The surface we are looking at belongs to human PPT2, a lysosomal thioesterase. It is a patchwork of loops, strands and short stretches of helix, and our binder, an antibody Fv, covers it with both its heavy chain, HC, and its light chain, LC.

Here is the target: SYKPVIVVHGLFDSSYSFRHLLEYINETHPGTVVTVLDLFDGRESLRPLWEQVQGFREAVVPIMAKAPQGVHLICYSQGGLVCRALLSVMDDHNVDSFISLSSPQMGQYGDTDYLKWLFPTSMRSNLYRICYSPWGQEFSICNYWHDPHHDDLYLNASSFLALINGERDHPNATVWRKNFLRVGHLVLIGGPDDGVITPWQSSFFGFYDANETVLEMEEQLVYLRDSFGLKTLLARGAIVRCPMAGISHTAWHSNRTLYETCIEPWLS

And here is the starting design: VH: QVQLVQSGAEVKKPGSSVKVSCKASGGTFSSYAISWVRQAPGQGLEYLGYIIPEYGTANYNEKFKGRVTITADKSTSTAYMELSSLRSEDTAVYYCARGSKWFDSTPYYMDVWGQGTMVTVSS VL: DVVMTQSPLSLPVTLGQPASISCRSSQSLVHSDGNTYLYWFQQRPGQSPRRLIYKVSNRDSGVPDRFSGSGSGTDFTLKISRVEAEDVGVYYCMQGTYWPPTFGQGTKLEIK

Co-folded model of the target and the binder:
């Protein structure tokens, strides 16, 4: 009697990472059908995000079709961007709760262990040279790289984030907004001890201005212009913000207190 | 010029609970972290946890997990800390403090402090 | 938890002379956002703590300019250029970079 749950993993990740989350759901919502999508695992998570969106779309269609009452999405890290794009491109999705688990929704601007593995000689101050090139945009991490000191390059070069945020004009913007607004609840989860998402407030649609001062969601142009529906969702009471301290990036899906506080109430 | 005013001193027996209040006036309440810190007699400071009243969710120091409950009432601009299963070593002055906005990287740091509430646990 | 170690724990100072308090953390306090969340508090006898310095070196409003903070990484210092009678009390460093926030043991400043 609970809605099915679809789980979408992040960068350098796989379905195995969610074994504890599955256990928690089974304990509190027995009988819930949970599908952890086993696509673009490991190094395949570096493929362009639009390719990932297409693949995940194909996988969710039969699951959604079998559940006319609706489904929930739990989307971790990079997976939260895949899911948000998915909700924009699908005019027939039936997602009730979209649970975004420490996802860089407004982008990433941080020197992290993940970036050191991919681009070992680069630092955040010069990574724009790689990421804002056609070659760089073939890597998922660059699809949401957002250098606040090179905003003009970001707006021109981003093949993914600037489009799904409505920061660059495109013919599908109105349709994508309409589709995204079909979601019942947008549940935003993250916290200051994440250690990877930079700024961590990106998980709440916050981001740096040119001085690296973090502006909150309500101060962002994409919110003020309601480019993809954030202002409308907030006005409906559909946005839930659940910040939690003390959780590192790899622990969001394996922390029982986080699950009970931020996830469990939205798995009706 | 926010001010934090706490409830009065309490004497409690081991095994009981205490609930300390912290009322804010003269400033913004709901979007700021409200932290709780204690100081045993002659000792240093120990952090208990915080709440962001706007969302009603609290974060606790694991040392006190299961014994401390932090809540807030936005309509009265009051935060509460309840400590259960009291022991003699819980004897301390309990302070509330206003942190920064929830959106800052360290929302739980403390720029304005209440006057403190002495809680004495004696058998 | 991050351990914060202060030295000295007791600091008798002659009025008008400089004072220096050291604070060392068990790990780097540089946050993933590039900032260092190290704070200094003053607790005068019988009073609540008062924030003096935030983010290593920034004085709070109303804090005299004879107080200064410095340091990086794991090593931090609070200096008072000329100690006045009103400076008597206990000084605590605190880190806010890692959950949970943790305090040093305190340094008791006294006039000798």
């Amino acid at each position: 009697s609970y809605k099915p749950v679809i789980v979408v993993h992040g960068l350098f990740d796989s379905s195995y990472s969610f074994r504890h989350l599955l256990e928690y759901i089974n304990e509190t919502h027995p009988g819930t059908v949970v599908t952890v999508l086993d696509l673009f695992d490991g190094r395949e998570s570096l493929r362009p995000l639009w390719e990932q969106v297409q693949g995940f779309r194909e996988a969710v269609v039969p699951i959604m079709a079998k559940a006319p009452q609706g489904v929930h999405l739990i989307c971790y890290s990079q997976g939260g961007l895949v899911c948000r794009a998915l909700l924009s491109v699908m005019d027939d999705h039936n997602v009730d709760s979209f649970i975004s688990l420490s996802s860089p929704q407004m982008g990433q601007y941080g020197d992290t262990d993940y970036l050191k593995w991919l681009f070992p000689t680069s630092m955040r101050s010069n990574l724009y040279r790689i990421c804002y090139s056609p070659w760089g945009q073939e890597f998922s991490i660059c699809n949401y790289w957002h250098d606040p000191h090179h905003d003009d390059l970001y707006l021109n070069a981003s093949s993914f984030l600037a489009l799904i945020n409505g920061e660059r004009d495109h013919p599908n913007a109105t349709v994508w907004r309409k589709n995204f607004l079909r979601v019942g609840h947008l549940v935003l989860i993250g916290g200051p001890d994440d250690g990877v998402i930079t700024p961590w407030q990106s998980s709440f649609f916050g981001f740096y201005d040119a001085n690296e001062t973090v502006l909150e969601m309500e101060e962002q142009l994409v919110y003020l212009r309601d480019s993809f529906g954030l202002k409308t969702l907030l006005a409906r009471g559909a946005i839930v913000r659940c910040p939690m301290a003390g959780i590192s990036h790899t622990a969001w899906h394996s922390n029982r207190t986080l699950y009970e506080t931020c996830i469990e109430p939205w798995l009706s | 010029q926010v001010q934090l005013v706490q409830s009065g001193a309490e004497v409690k027996k081991p095994g009981s609970s205490v609930k300390v209040s912290c009322k804010a006036s003269g400033g913004t309440f709901s979007s700021y972290a409200i932290s709780w810190v204690r100081q045993a007699p002659g000792q240093g400071l120990e952090y208990l946890g915080y709440i962001i009243p706007e969302y009603g969710t609290a974060n606790y120091n694991e040392k006190f997990k299961g014994r401390v409950t932090i809540t807030a009432d936005k309509s009265t601009s009051t935060a509460y800390m309840e400590l259960s299963s009291l022991r003699s070593e819980d004897t301390a002055v309990y302070y509330c403090a206003r942190g920064s906005k929830w959106f800052d990287s360290t929302p739980y740091y403390m720029d304005v402090w209440g006057q403190g509430t002495m809680v004495t646990v004696s058998s | 938890d991050v351990v914060m170690t202060q030295s000295p724990l007791s600091l008798p100072v002659t009025l008008g002379q400089p004072a220096s308090i050291s604070c060392r953390s068990s790990q780097s306090l540089v946050h993933s956002d590039g900032n260092t969340y190290l704070y200094w508090f003053q607790q005068r006898p019988g009073q609540s703590p008062r924030r003096l310095i935030y983010k290593v070196s920034n004085r709070d409003s109303g804090v005299p300019d004879r107080f200064s903070g410095s340091g990086s990484g794991t090593d931090f210092t609070l200096k008072i250029s000329r100690v006045e009678a009103e400076d008597v009390g206990v000084y605590y460093c605190m880190q806010g970079t890692y959950w949970p926030p943790t305090f040093g043991q305190g340094t008791k400043l006294e006039i000798k």

Every structure and outcome you will meet is a model's prediction, untested by experiment. Numbering runs sequentially along each chain, with no antibody scheme, and residues without an HC or LC label belong to PPT2. Each variant is built on the reference, the best design so far, and compared with it.

We begin with HC W102->I and LC D33->F, under which the interface is predicted to become far weaker. The tryptophan, in CDR-H3, lies against F204, R241 and P243, while the aspartate, in CDR-L1, only grazes R124, T198 and Y208. Isoleucine probably cannot replace that broad ring, but the variant has no reliable placement, so we cannot divide the blame.

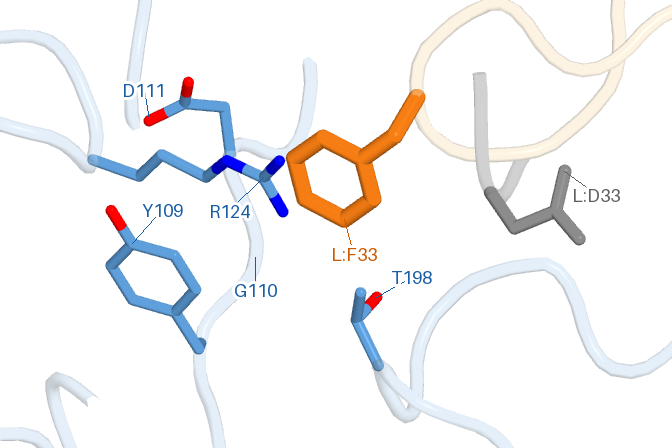
LC D33->F near D111, R124 and T198, with the old binder laid onto the new pose, the old side chain gray, the new one orange and target residues blue. The close-ups each come from a single predicted structure, whose polar contacts are dashed; some don't hold up in repeat predictions, and the text doesn't count them.

Next come HC S31->N and HC F103->L, whose computed effect on binding is strongly negative. HC position 31 makes no lasting contact either way. The phenylalanine rests on Q201, V214, L215 and E216; leucine keeps the backbone hydrogen bond to Q201 but shifts to W200 and F204. HC W102 also loses R241, and HC D104 comes near the like-charged E216. The ring seems to help position the whole loop.

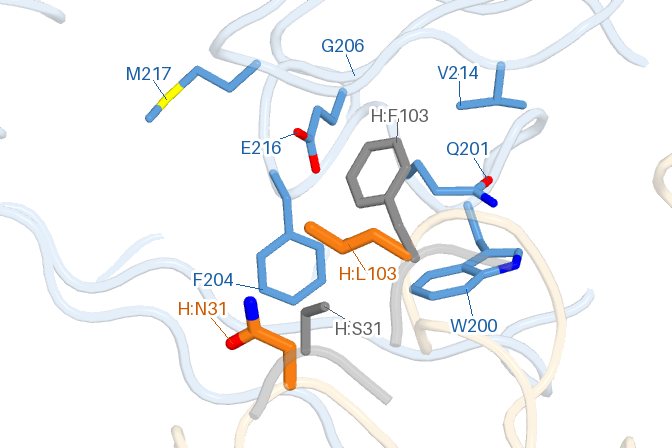
HC F103->L and HC S31->N, with W200, Q201, F204, V214 and E216.

Pair HC S31->N with HC N59->S instead, and the predicted call is favorable. Serine, in CDR-H2, keeps asparagine's hydrogen bond to the A245 backbone and also nestles against that residue. The closer fit may help, although LC H31 loses its bond to the P192 backbone. Both mutations enter the reference.

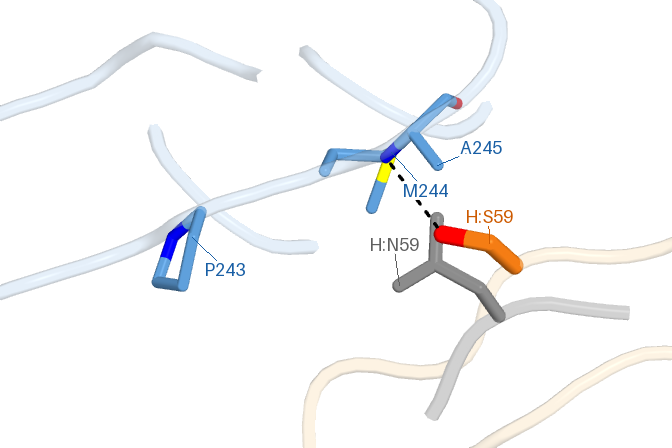
HC N59->S beside P243, M244 and A245.

In the variant with HC S59->N and LC D33->T, the modelled hold on the target is weaker. Asparagine keeps the A245 bond without the close fit, and threonine brushes R124 but no longer Y208. Elsewhere HC Y50 and HC K65 gain hydrogen bonds, while HC Y55 loses one to R241 and other contacts with C242 and A245 fall away. This mixed exchange points to no single cause.

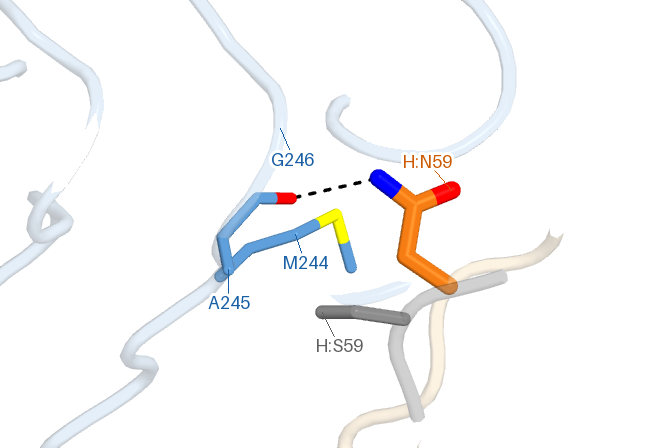
HC S59->N beside M244, A245 and G246.

For HC S59->N with HC D104->G, the prediction is a much worse binder. The aspartate only skims W200 and Q201, and glycine still skims Q201. Serine's fit and the HC Y55 bond disappear again, which hardly explains so large a drop. Perhaps glycine makes CDR-H3 too flexible.

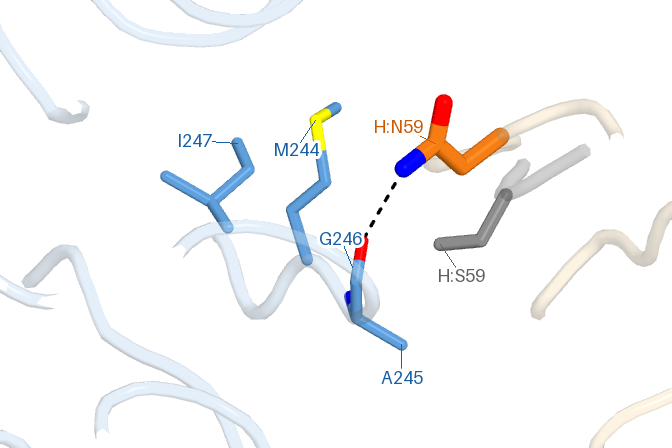
HC S59->N with the target loop from M244 to I247.

Under HC S59->N and HC T106->L, the interface is expected to weaken. Leucine reaches P192, where threonine has no stable contact, and new hydrogen bonds form elsewhere to the A245 and G195 backbones. Those gains apparently fall short, with serine's fit and the HC Y55 bond once more missing.

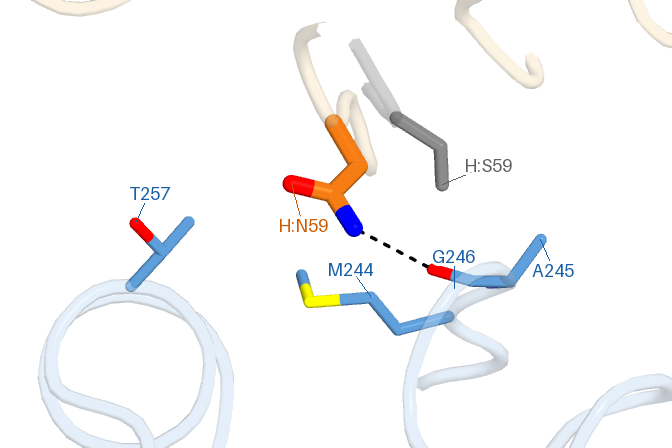
HC S59->N with M244, A245, G246 and T257.

Combine HC S59->N, HC S100->R and HC K101->S, and the computed effect on binding is strongly negative. Neither of the original CDR-H3 residues steadily touches PPT2, and the variant's placement is too uncertain to read contacts from. Moving a bulky positive charge along the loop might disturb its shape.

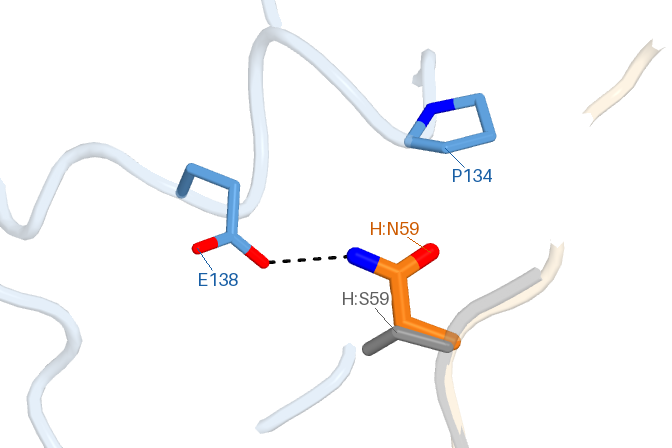
HC S59->N near P134 and E138, with the old binder laid onto the new pose.

On HC A58->L with LC D33->M, the predicted verdict is very unfavorable. The alanine has only a glancing contact with M244, as the aspartate does with R124 and Y208. Larger hydrophobic side chains may not suit these margins, but without a trustworthy pose that remains a guess.

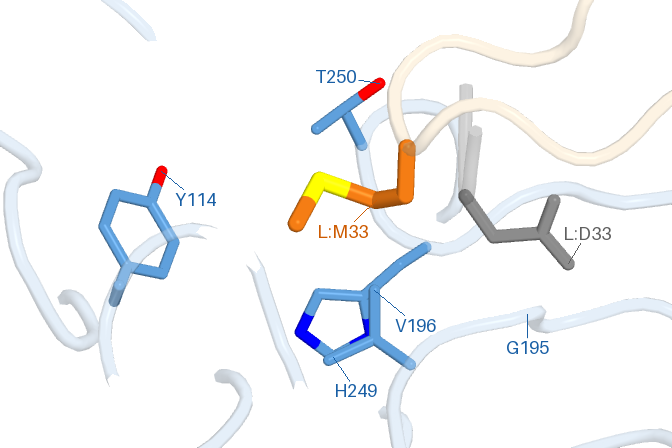
LC D33->M near G195, V196 and H249, with the old binder laid onto the new pose.

With HC A33->Y, HC S59->N and LC D33->S, the modelled hold is stronger. Tyrosine reaches from CDR-H1 to A245, which alanine does not, while the new serine has no steady partner. Asparagine keeps its bond to the A245 backbone, HC Y50 adds another, HC T57 meets T261 and HC T106 meets P192. Notice that the HC Y55 bond to R241 is lost here too, so neither it nor HC S59 is essential. The tyrosine is a plausible contributor, though it is not tested alone. All three mutations carry forward.

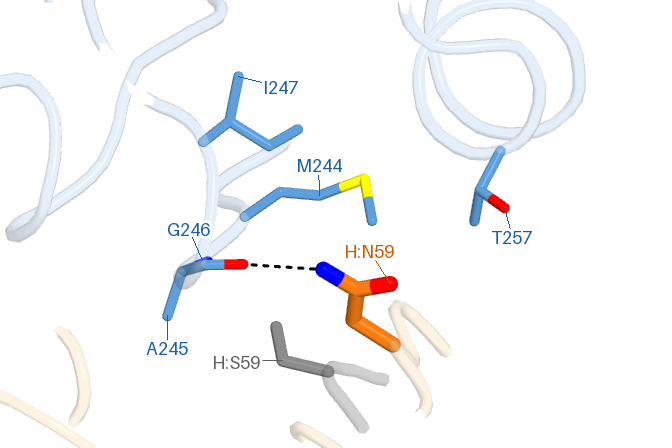
HC S59->N with M244, A245, G246, I247 and T257.

Now take HC Y33->A, HC F103->Y and LC S33->D, predicted to give a far worse binder. Alanine gives up A245, and aspartate returns to faint contacts around R124. HC Y103 keeps the backbone bond to Q201, but of phenylalanine's packing partners only E216 remains. Its hydroxyl may be awkward beside V214 and L215, although losing the CDR-H1 ring could also matter.

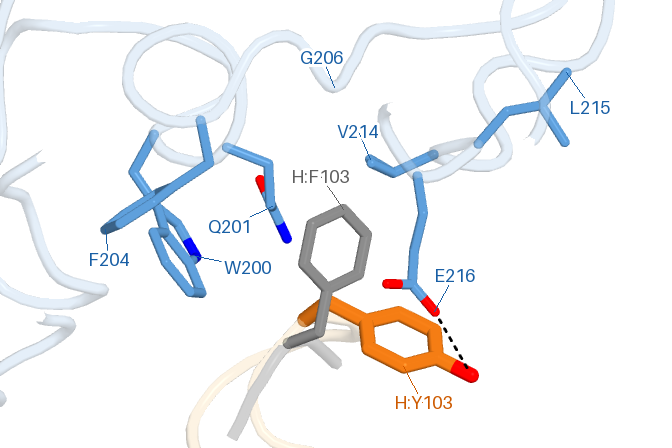
HC F103->Y among Q201, F204, V214, L215 and E216.

Under LC H31->R, LC S33->D and LC Y98->H, the interface is predicted to become stronger. Where LC H31 merely brushes P192 and D193, arginine donates a hydrogen bond to the P192 backbone and forms a salt bridge with D193. LC D33 now bonds through its backbone to R124, and LC S32 trades contact with G195 for hydrogen bonds to D111 and T198. LC position 98 makes no steady contact before or after. A long, positive side chain plausibly anchors CDR-L1 at this acidic spot, but the gain belongs to the set, which becomes our reference.

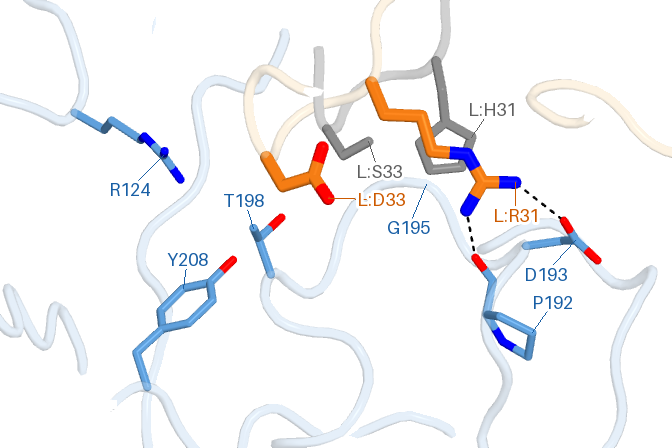
LC H31->R and LC S33->D with R124, P192, D193 and T198.

The computed effect of HC Y109->G with LC H98->Y is about neutral. HC position 109 has no regular contact as either residue, and the new LC tyrosine only grazes D193. Added packing elsewhere, against A245 and T198, makes no evident difference, so the reference stays.

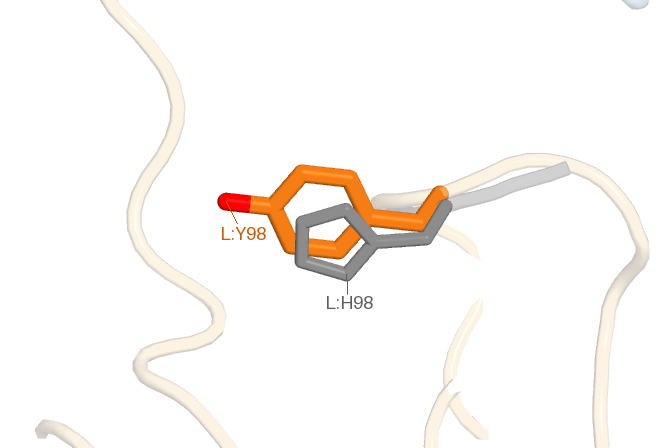
LC H98->Y, with no target residue near enough to draw.

For LC S32->Y with LC H98->R, the predicted call is also neutral. Serine's bonds to D111 and T198 give way to a ring lying across G195, V196 and T198, plus a hydrogen bond to the I197 backbone. The arginine scarcely reaches D193. It looks like an even trade, and neither mutation is kept.

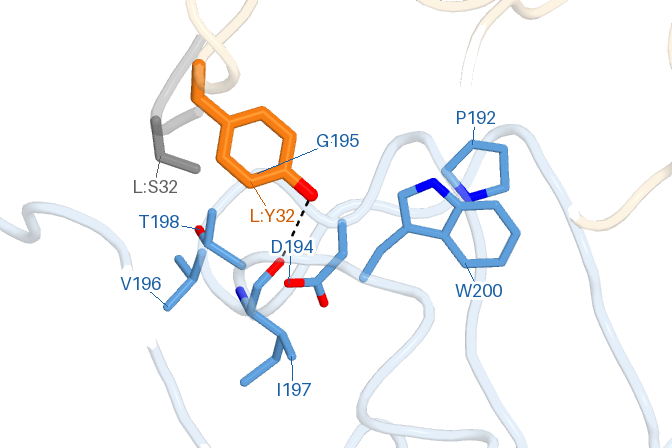
LC S32->Y beside G195, V196, I197 and T198.

In the variant with LC D33->S and LC H98->Y, the modelled hold is slightly weaker. The backbone bond to R124 survives, and tyrosine again grazes D193. The contacts do not explain the small loss, though a negative charge near R124 may be worth a little.

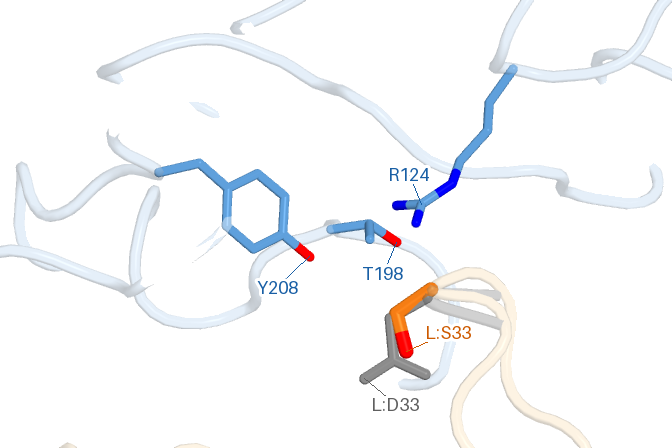
LC D33->S with R124, T198 and Y208.

Together, LC S32->Y, LC D33->T and LC H98->Y are predicted to make a worse binder. LC Y32 makes the same trade as before, and LC Y98 has no steady contact. Threonine loses the backbone bond to R124, only skimming it and T198. Since each tyrosine appears in a neutral variant, suspicion falls on threonine or on the combination.

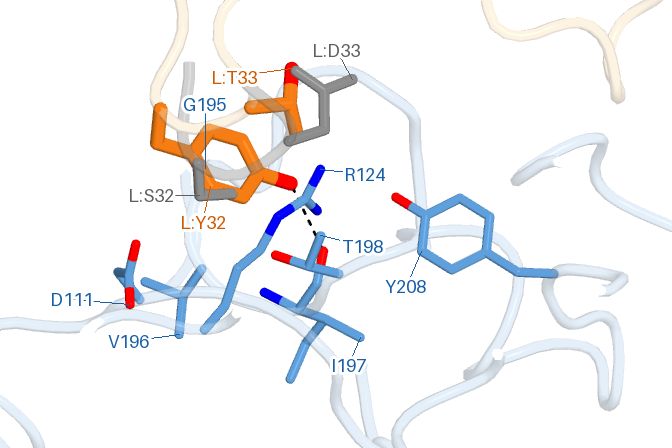
LC S32->Y and LC D33->T with D111, R124, G195, V196 and T198.

The best design overall is therefore the reference carrying HC S31->N, HC A33->Y, LC H31->R and LC Y98->H, with HC N59 and LC D33 back as they began. It is predicted to bind far better than the start, and its interface is modelled with confidence.

Here is its sequence: VH: QVQLVQSGAEVKKPGSSVKVSCKASGGTFSNYYISWVRQAPGQGLEYLGYIIPEYGTANYNEKFKGRVTITADKSTSTAYMELSSLRSEDTAVYYCARGSKWFDSTPYYMDVWGQGTMVTVSS VL: DVVMTQSPLSLPVTLGQPASISCRSSQSLVRSDGNTYLYWFQQRPGQSPRRLIYKVSNRDSGVPDRFSGSGSGTDFTLKISRVEAEDVGVYYCMQGTHWPPTFGQGTKLEIK

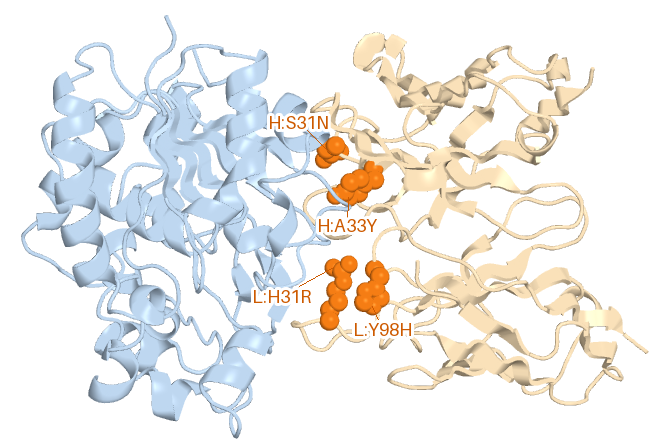
The whole final complex, with PPT2 pale blue, the binder pale orange and side chains that differ from the start as orange spheres.

So what does this surface want? The predictions favor an aromatic center in CDR-H3, with HC W102 across W200, F204, R241 and P243, and HC F103 against Q201 and V214 through E216. Around A245 they favor rings and backbone hydrogen bonding, supplied by HC Y33, HC Y50 and a small polar residue at HC position 59. On the light chain they favor arginine at position 31 to meet D193 and, more mildly, aspartate at position 33 near R124. LC position 32 accepts serine or tyrosine, and LC position 98 and HC position 109 look tolerant.

The cautions all come from combined mutations, but the predictions argue against replacing either central aromatic, even conservatively, against glycine at HC position 104 or shuffled charge at HC positions 100 and 101, and against bulky hydrophobic or branched side chains at LC position 33.